The target is 6,7-dimethyl-8-ribityllumazine synthase.

Target sequence: MISKKIIEHKKLNGNKLRIGIVKAQWNNSITDNLLAGCLKSLSNAGVNKKNIFVLEVPGSFELPFSAQKIIKEKRVDVVIVLGCLIKGETRHDEYIAQAVSQGIMRLGLETGVPVIFGVLTCQIEKQAIDRSVGENNHGYFWGEAGVAMGLLKKNKT

Starting minibinder sequence: EERLRLLRERAESLRRIIREVFPDIDEVVIFTDSDIEAFDAADPDDDDDRIVVHIIDADADDQ

Backbone model:
């Protein structure tokens, strides 16, 4: 019988990763929770504190430009952007979400530095809260994605 | 004045979040708009146990 070695926790080691985090101020109570979850997953992956660089910017529309800046200035292996857009009366938030999504995708492809799209796009505030606390904190999942993609980028010299 | 007070409140909140995740951290270094050049140049030494944070403030609207 062959032991099925189930890697329940793939022990990804992020201790050499340089990680940029760009967090929107808009919807602070939610994005602060996303940051906490993100940092928790980085801590669990062994990311060295000195290699974490945080940039807080006004809103989600500023995330792509700011991610580009941190890539240039901090030589990061990955950027995680954190934001929260809650549908308003108009389609303004839809336009922002589309622009940011496309900008983040393009930035990663053009720079070769992965950029994790950690932006909640929700219909109501409760949905955003539910995705930013407890076991369903998406910031934690996006931190894990950041470690995985950062290792992919770093190992593929 | 009022802008500086708000920035201090943001800084304190971010410190609290970071210390909750990293309780043994030596320092959370926070730069504001007036220190933008410091963020661009700052890179901790290998033996520094700190996280660097930069806050870009939204326009203070006097309304």
């Amino acid at each position: 019988m062959i032991s099925k070695k189930i890697i329940e926790h793939k022990k990804l080691n992020g201790n050499k990763l340089r990680i940029g985090i760009v967090k929107a101020q808009w919807n602070n109570s939610i994005t602060d929770n996303l940051l906490a979850g993100c940092l928790k997953s980085l801590s669990n992956a062994g990311v060295n504190k000195k290699n974490i660089f945080v940039l807080e910017v006004p809103g989600s529309f500023e995330l792509p430009f700011s991610a580009q800046k941190i890539i240039k200035e901090k030589r990061v292996d990955v950027v995680i952007v954190l934001g929260c857009l809650i549908k308003g009366e108009t389609r303004h938030d839809e336009y922002i979400a589309q622009a940011v999504s496309q900008g983040i995708m393009r930035l990663g492809l053009e720079t070769g530095v992965p950029v994790i799209f950690g932006v909640l796009t929700c219909q109501i505030e409760k949905q955003a809260i539910d995705r930013s606390v407890g076991e369903n904190n998406h910031g934690y999942f996006w931190g894990e994605a950041g470690v995985a993609m950062g290792l992919l980028k770093k190992n593929k010299t | 004045e009022e802008r500086l007070r708000l920035l201090r409140e943001r800084a304190e909140s971010l410190r609290r979040i970071i210390r909750e995740v990293f309780p043994d951290i030596d320092e959370v270094v926070i730069f504001t708009d007036s220190d933008i050049e410091a963020f661009d140049a700052a890179d901790p030494d290998d033996d520094d146990d700190r996280i660097v944070v930069h806050i870009i403030d939204a326009d203070a609207d006097d309304q």

All structures and all gains or losses in binding described here are computed, and none has been checked by experiment.

## Design 1: a charge on the first helix

The binder's Arg10 forms salt bridges with target Asp32 and Glu56, close to the like charge of target Lys23, while its Ala58 rests on target Pro58. What happens with the mutations Arg10Gln and Ala58Val?

Prediction: Binding is weaker, so the starting design remains the incumbent, the best so far. Gln10 hydrogen-bonds to target Asn28, Asp32 and Glu56, and Val58 still meets the proline. Neutral hydrogen bonds may be a poor substitute for salt bridges, though either mutation could be responsible.

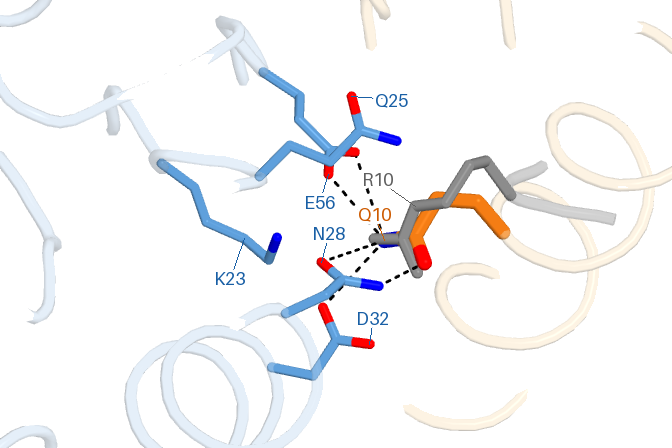
Arg10Gln beside target Lys23, Asp32 and Glu56, with the old side chain gray, the new one orange and target residues blue. The close-ups each come from a single predicted structure, whose polar contacts are dashed; a bond that most other predictions lack is treated as absent in the text.

## Design 2: three nonpolar residues

Binder Val21 touches target Leu39, Phe39 lies against target Ile70 and Lys74, and Val53 meets target Val54. How do Val21Pro, Phe39His and Val53Ala fare together?

Prediction: They are strongly disfavored by the calculation, which finds no reliable bound arrangement. Proline may distort the first helix, and the other two mutations give up hydrophobic surface.

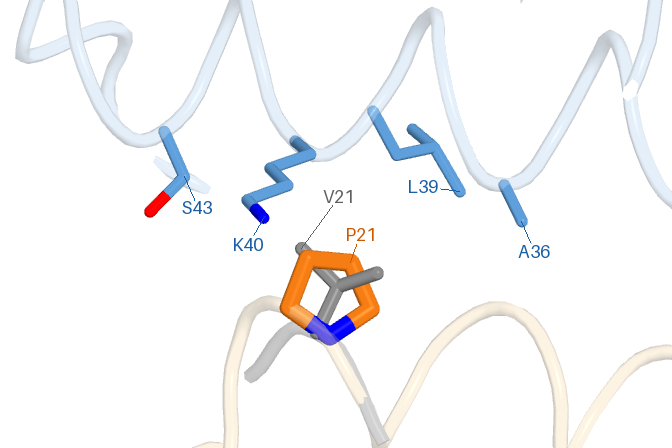
Val21Pro with target Ala36, Leu39, Lys40 and Ser43.

## Design 3: helix and strand

The binder's Ile51, on its second strand, nestles against target Lys49 and Ile52. What if Ile51Gln accompanies Arg10His, which replaces the arginine paired with two target acids?

Prediction: This is a far poorer predicted binder, and its placement is uncertain. Histidine is short and mostly uncharged, while glutamine brings a polar group to a nonpolar contact; either might be costly.

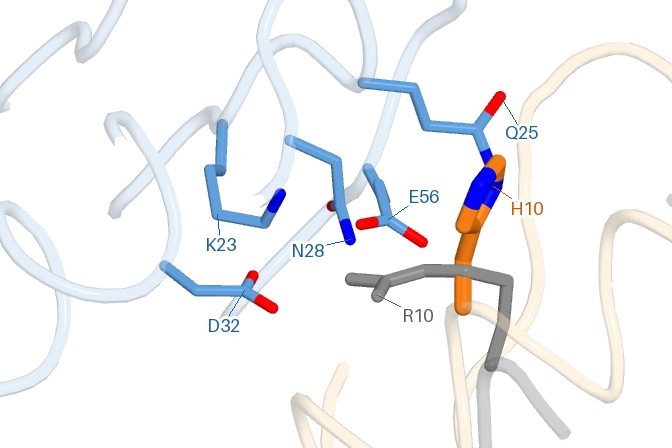
Arg10His with target Lys23, Asp32 and Glu56.

## Design 4: length and charge

Binder Ile17 sits against Asp32, Leu35 and Ala36 on a target helix, Asp49 touches target Lys49, and Arg10 has its two salt bridges. What follows from Arg10Lys, Ile17Val and Asp49His?

Prediction: The combination is predicted to be very harmful, and no trustworthy complex emerges. Keeping a positive charge at position 10 is not enough here. Lysine's different geometry, valine's shorter reach and the loss of an acid beside a target lysine are all plausible causes.

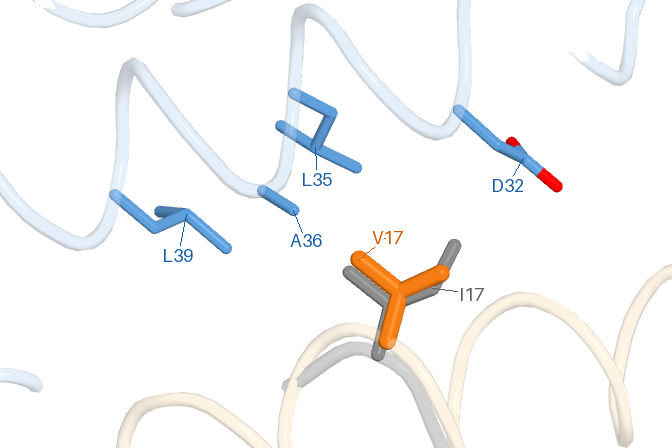
Ile17Val with target Asp32, Leu35, Ala36 and Leu39.

## Design 5: helix and loop

The backbone of binder Ala42 hydrogen-bonds to target Lys74, and Val21 contacts target Leu39. Does the pair Val21Pro and Ala42Asp help?

Prediction: It is inferior by the score, again without a dependable binding geometry. Proline lacks the backbone hydrogen that a helix uses for bonding, which makes it a suspect in both designs containing it, although it is never tested alone.

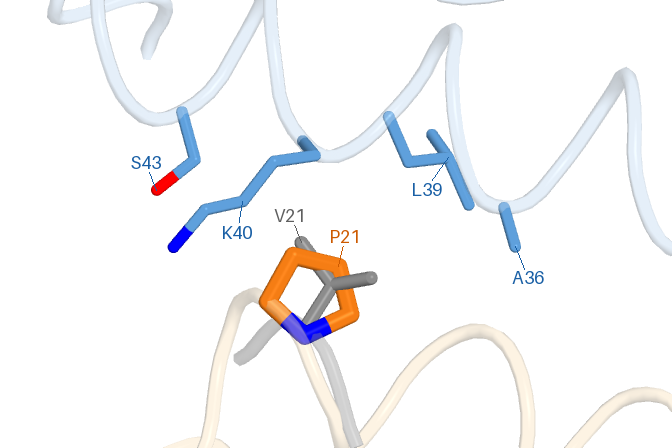
Val21Pro with target Leu39 and its neighbors Ala36, Lys40 and Ser43.

## Design 6: similar side chains

Binder Leu14 only grazes target Lys23, Asp32, Leu35 and Glu56, while Arg50 makes a backbone hydrogen bond with target Lys50. What do Leu14Ile and Arg50Lys do?

Prediction: They are predicted to be harmless but bring no clear gain, so the incumbent stays. Ile14 settles against target Glu56, and Lys50 merely brushes the target, without the backbone bond. These small shifts may cancel or simply matter little.

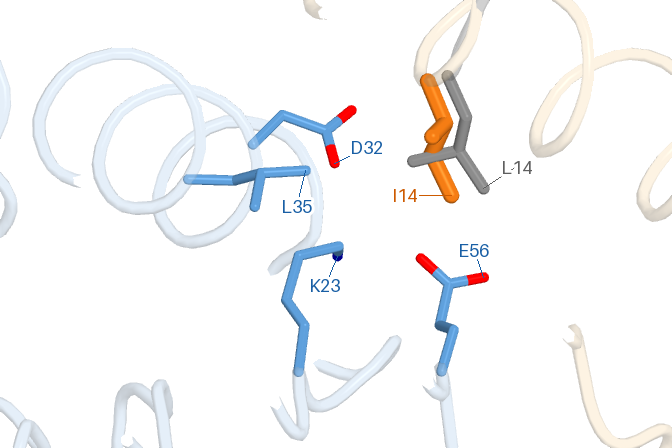
Leu14Ile with target Lys23, Asp32, Leu35 and Glu56.

## Design 7: the paired strands

The binder's second strand pairs with a target strand: Val52 makes backbone bonds to target Val54, and His54 to target Val54 and Glu56, while also touching Leu55. How do Val52Leu and His54Asn compare?

Prediction: Binding is stronger, and this design becomes the incumbent. The backbone bonds survive, Asn54 keeps the histidine's contacts, and Leu52 now reaches target Phe53. That added hydrophobic packing is a likely benefit, though the mutations are not separated. Elsewhere, binder Asp40 gains a backbone bond to target Lys74, and Phe39 leaves Ile70.

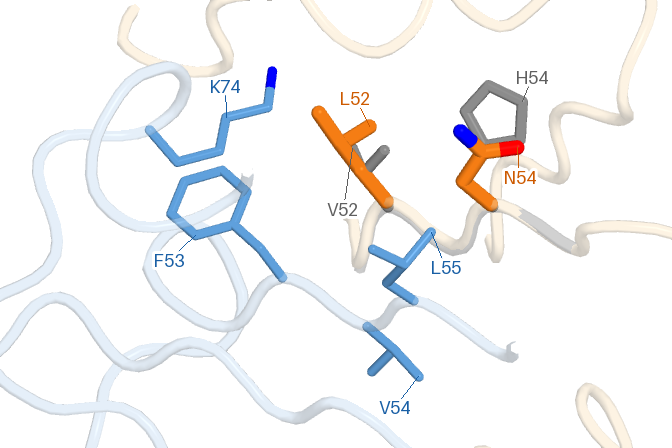
His54Asn and Val52Leu with target Phe53, Val54, Leu55 and Lys74.

## Design 8: along the second strand

In the incumbent, Asp48 hardly reaches target Lys50, Asn54 pairs with the target strand and touches Leu55, and Ala58 contacts target Pro58 and Gln25, with a backbone bond to the latter. What comes of Asp48Gly, Asn54Leu and Ala58Pro?

Prediction: The calculation favors them, and all three are carried forward. Gly48 has no lasting contact, Leu54 preserves the pairing, and the new proline touches only target Pro58. No added contact explains the gain. Leucine may suit the nonpolar target Leu55 better than asparagine does, and proline may stiffen the loop after the strand.

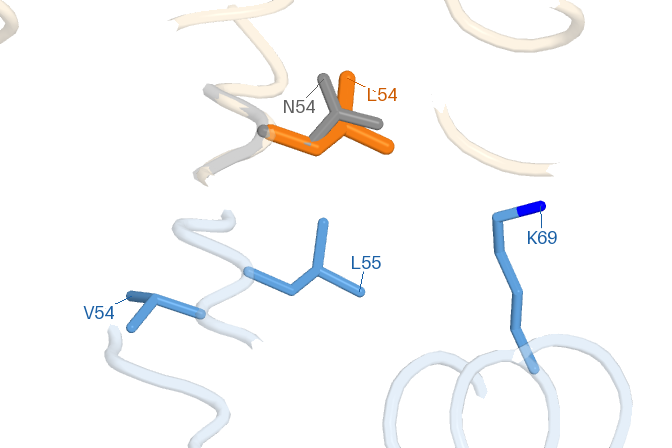
Asn54Leu with target Val54, Leu55 and Lys69.

## Design 9: one residue on each helix

Binder Leu14 now leans on target Glu56, and Phe39 both packs against target Lys74 and bonds to it through the backbone. Are Leu14Phe and Phe39Met an improvement?

Prediction: Binding is much weaker. Phe14 adds contacts with target Lys23 and Leu35, but Met39 loses the backbone bond, and binder Asp40 lets go of target Lys69 and Lys74. Binder Glu37 also approaches the like-charged target Glu73. The second helix appears to shift, perhaps because flexible methionine braces it less well than an aromatic ring.

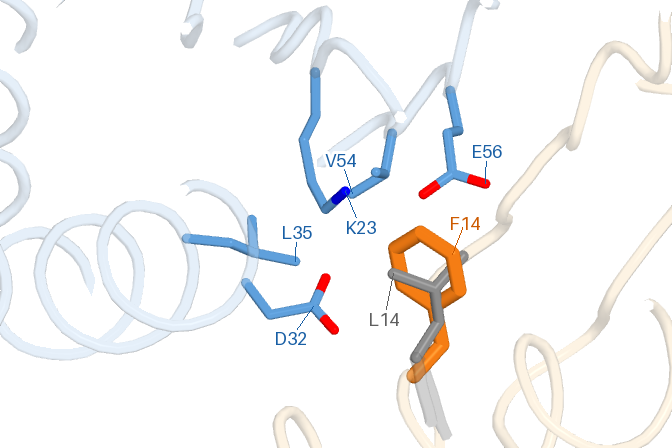
Leu14Phe with target Lys23, Asp32, Leu35, Val54 and Glu56.

## Design 10: the terminus and a loop

Neither Glu1 nor Gly48 of the binder keeps a steady hold on the target. What is the effect of Glu1Asp and Gly48Ser?

Prediction: The pair is predicted to be helpful, giving a new incumbent. Asp1 still makes no persistent contact and Ser48 only skims target Lys50, so the contacts do not account for the result. An effect on the binder's own shape is possible.

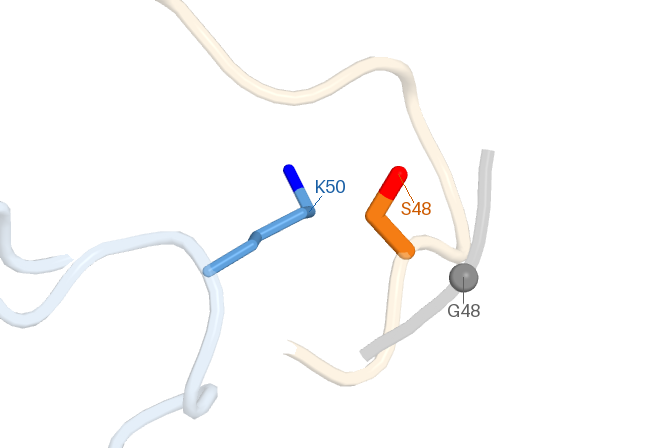
Gly48Ser with target Lys50.

## Design 11: two rings

The binder's Phe22 fits among target Leu39, Ser43, Lys49 and Ile52, and its Pro58 lies against target Pro58. What about Phe22Thr with Pro58Tyr?

Prediction: The result is a poorer predicted binder. Tyr58 keeps the proline contact, but Thr22 reaches only Lys49. On the first helix, binder Ser13 loses a hydrogen bond to target Asp32, and Leu14 and Ile17 lose packing. The phenylalanine probably fills a space that threonine cannot, helping to seat that helix.

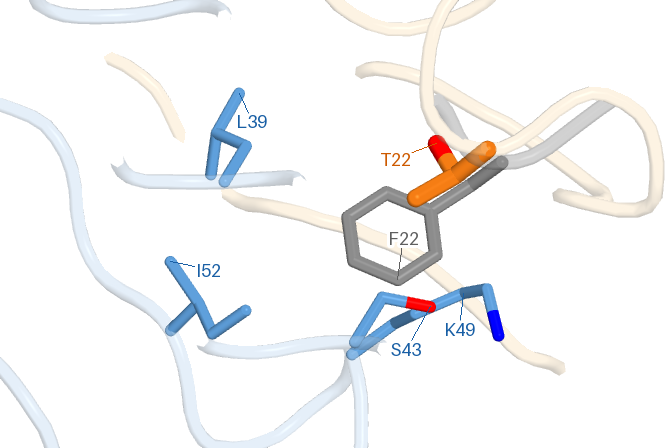
Phe22Thr with target Leu39, Ser43, Lys49 and Ile52.

## Design 12: neighbors of the target strand

Binder Leu14 rests on target Glu56, and Val53 on target Val54. How does the interface respond to Leu14His and Val53Trp?

Prediction: The design is far inferior by the score. Both new residues hydrogen-bond to target Glu56, and Trp53 reaches target Leu35, which binder Ile17 no longer touches. The bulky rings may crowd the first helix out of position, so additional contacts need not mean a better fit.

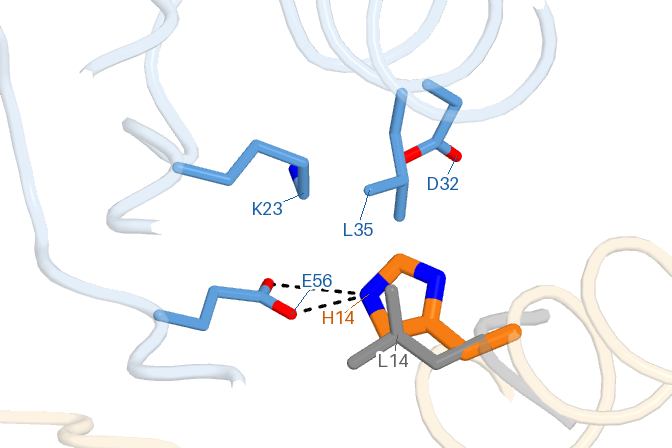
Leu14His with target Lys23, Asp32, Leu35 and Glu56.

## Design 13: helix, loop and strand

Binder Asp40 forms a salt bridge with target Lys69 and a backbone bond with Lys74, but also sits against the acidic Glu73. Ser48 skims target Lys50. Ile56 packs against target Val57 and Pro58, with backbone bonds to Gln25 and Glu56. What do Asp40Lys, Ser48Gly and Ile56Val achieve?

Prediction: They are disfavored by the calculation. The binder's Lys40 retains only the Glu73 contact, Gly48 makes none, and Val56 loses the Gln25 bond. Salt bridges from binder Asp43 to target Arg18 and from Asp46 to target Lys50 also disappear. With two target lysines nearby, an acid probably suits position 40 despite Glu73.

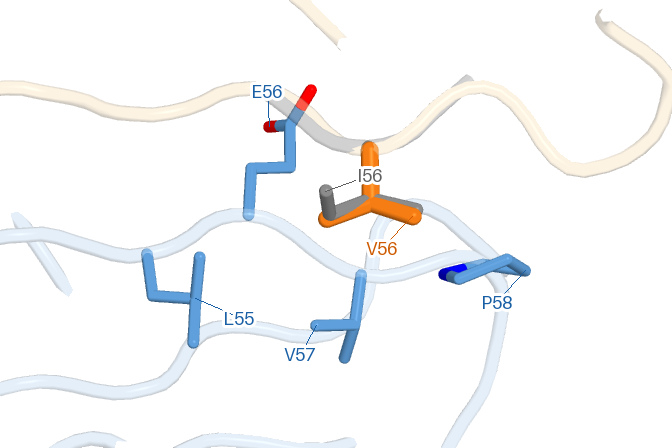
Ile56Val with target Leu55, Glu56, Val57 and Pro58.

## Design 14: two branched residues

Binder Ile25 lies along target Lys49, while Val53 touches target Val54. Are Ile25Arg and Val53Met useful?

Prediction: Binding is markedly weaker. Arg25 finds no stable partner, perhaps because the lysine repels it. Met53 still meets target Val54, but binder Ser13 and Leu14 lose their contacts. Smaller and larger replacements for Val53 have all fared badly, always alongside other mutations, suggesting that compact, strand-favoring valine fits well.

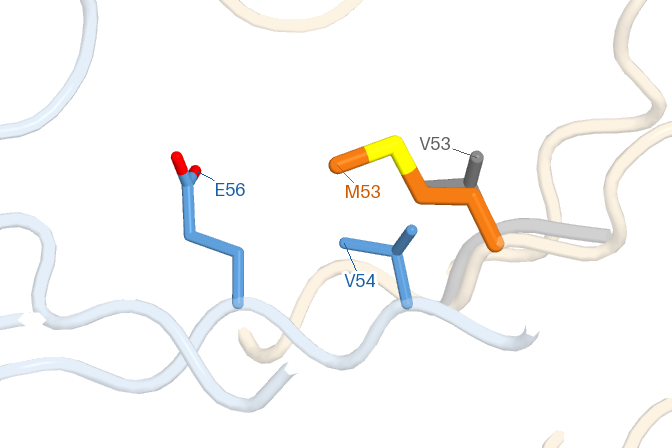
Val53Met with target Val54 and Glu56.

## Design 15: two ends of the interface

Binder Phe22 occupies the patch around target Leu39 and Ile52, and Ile56 covers target Val57 and Pro58. What happens with Phe22Asp and Ile56Tyr?

Prediction: The pair is predicted to be very harmful. Asp22 gains a salt bridge with target Lys49 but gives up the ring's other contacts. Tyr56 keeps only its backbone pairing with target Glu56. One salt bridge apparently cannot repay the packing lost at both sites.

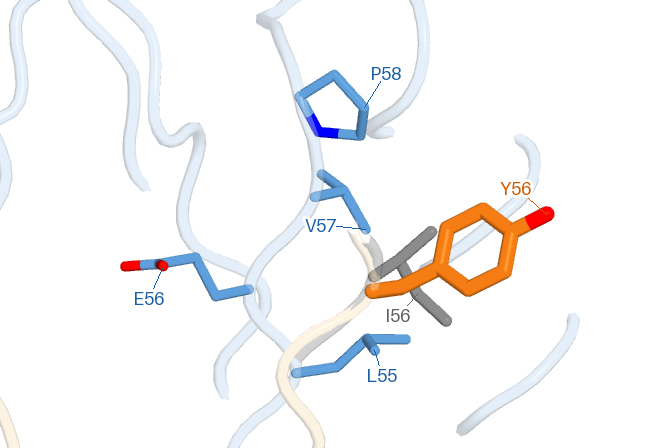
Ile56Tyr with target Leu55, Glu56, Val57 and Pro58.

## Design 16: positions 39 and 54

Binder Phe39 holds target Lys74, and Leu54 pairs with the target strand beside Leu55. Where do Phe39Met and Leu54Asn lead?

Prediction: This is a much poorer predicted binder, and the incumbent stands. Asn54 keeps the leucine's contacts, while Met39 moves to target Phe53. As in design 9, binder Asp40 loses its salt bridge with target Lys69. That repetition points toward the methionine, although the asparagine may contribute.

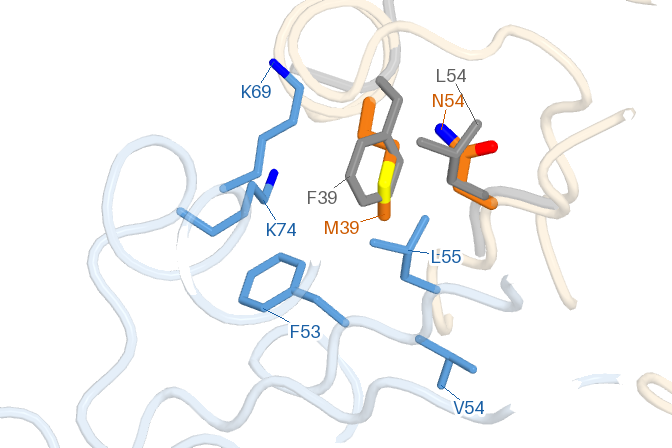
Leu54Asn and Phe39Met with target Phe53, Val54, Leu55, Lys69 and Lys74.

## What the predictions favor

Design 10 is the best overall. It carries Glu1Asp, Asp48Ser, Val52Leu, His54Leu and Ala58Pro relative to the start, and is a far better predicted binder, with a confidently modelled interface.

Final sequence: DERLRLLRERAESLRRIIREVFPDIDEVVIFTDSDIEAFDAADPDDDSDRILVLIIDPDADDQ

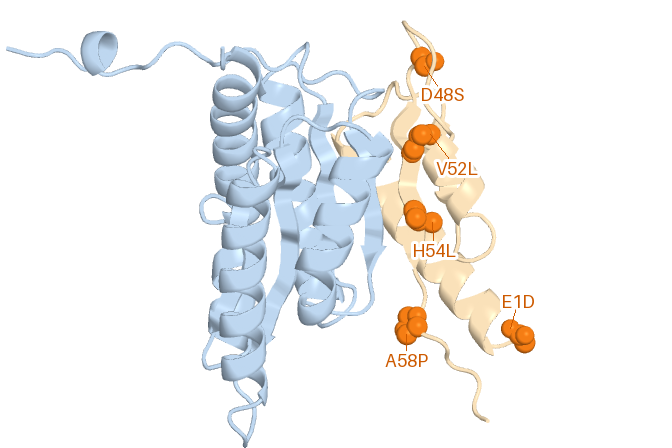
The final complex, with the target pale blue, the binder pale orange and side chains that differ from the start as orange spheres.

The predictions favor a binder strand whose positions 52, 54 and 56 pair through the backbone with target Val54 and Glu56. Its side chains are best kept aliphatic: Ile51, Leu52, Val53, Leu54 and Ile56, with Pro58 just beyond.

Around the first helix, they favor arginine at 10 for target Glu56, leucine or isoleucine at 14, and nonpolar Ile17, Val21, Phe22 and Ile25 for the surface running from target Leu35 to Ile52. On the second helix and the following loop, Phe39 holds target Lys74, while binder acids at 40, 43, 46 and 49 meet the target's lysines and arginines.

Since mutations always come in groups, the cautions are inferences. The calculations argue against proline at 21, rings at 14, small polar residues at 22, positive charge at 25 or 40, and replacing Arg10, Phe39 or Val53. Above all, they disfavor buying a new polar contact at the cost of established hydrophobic packing.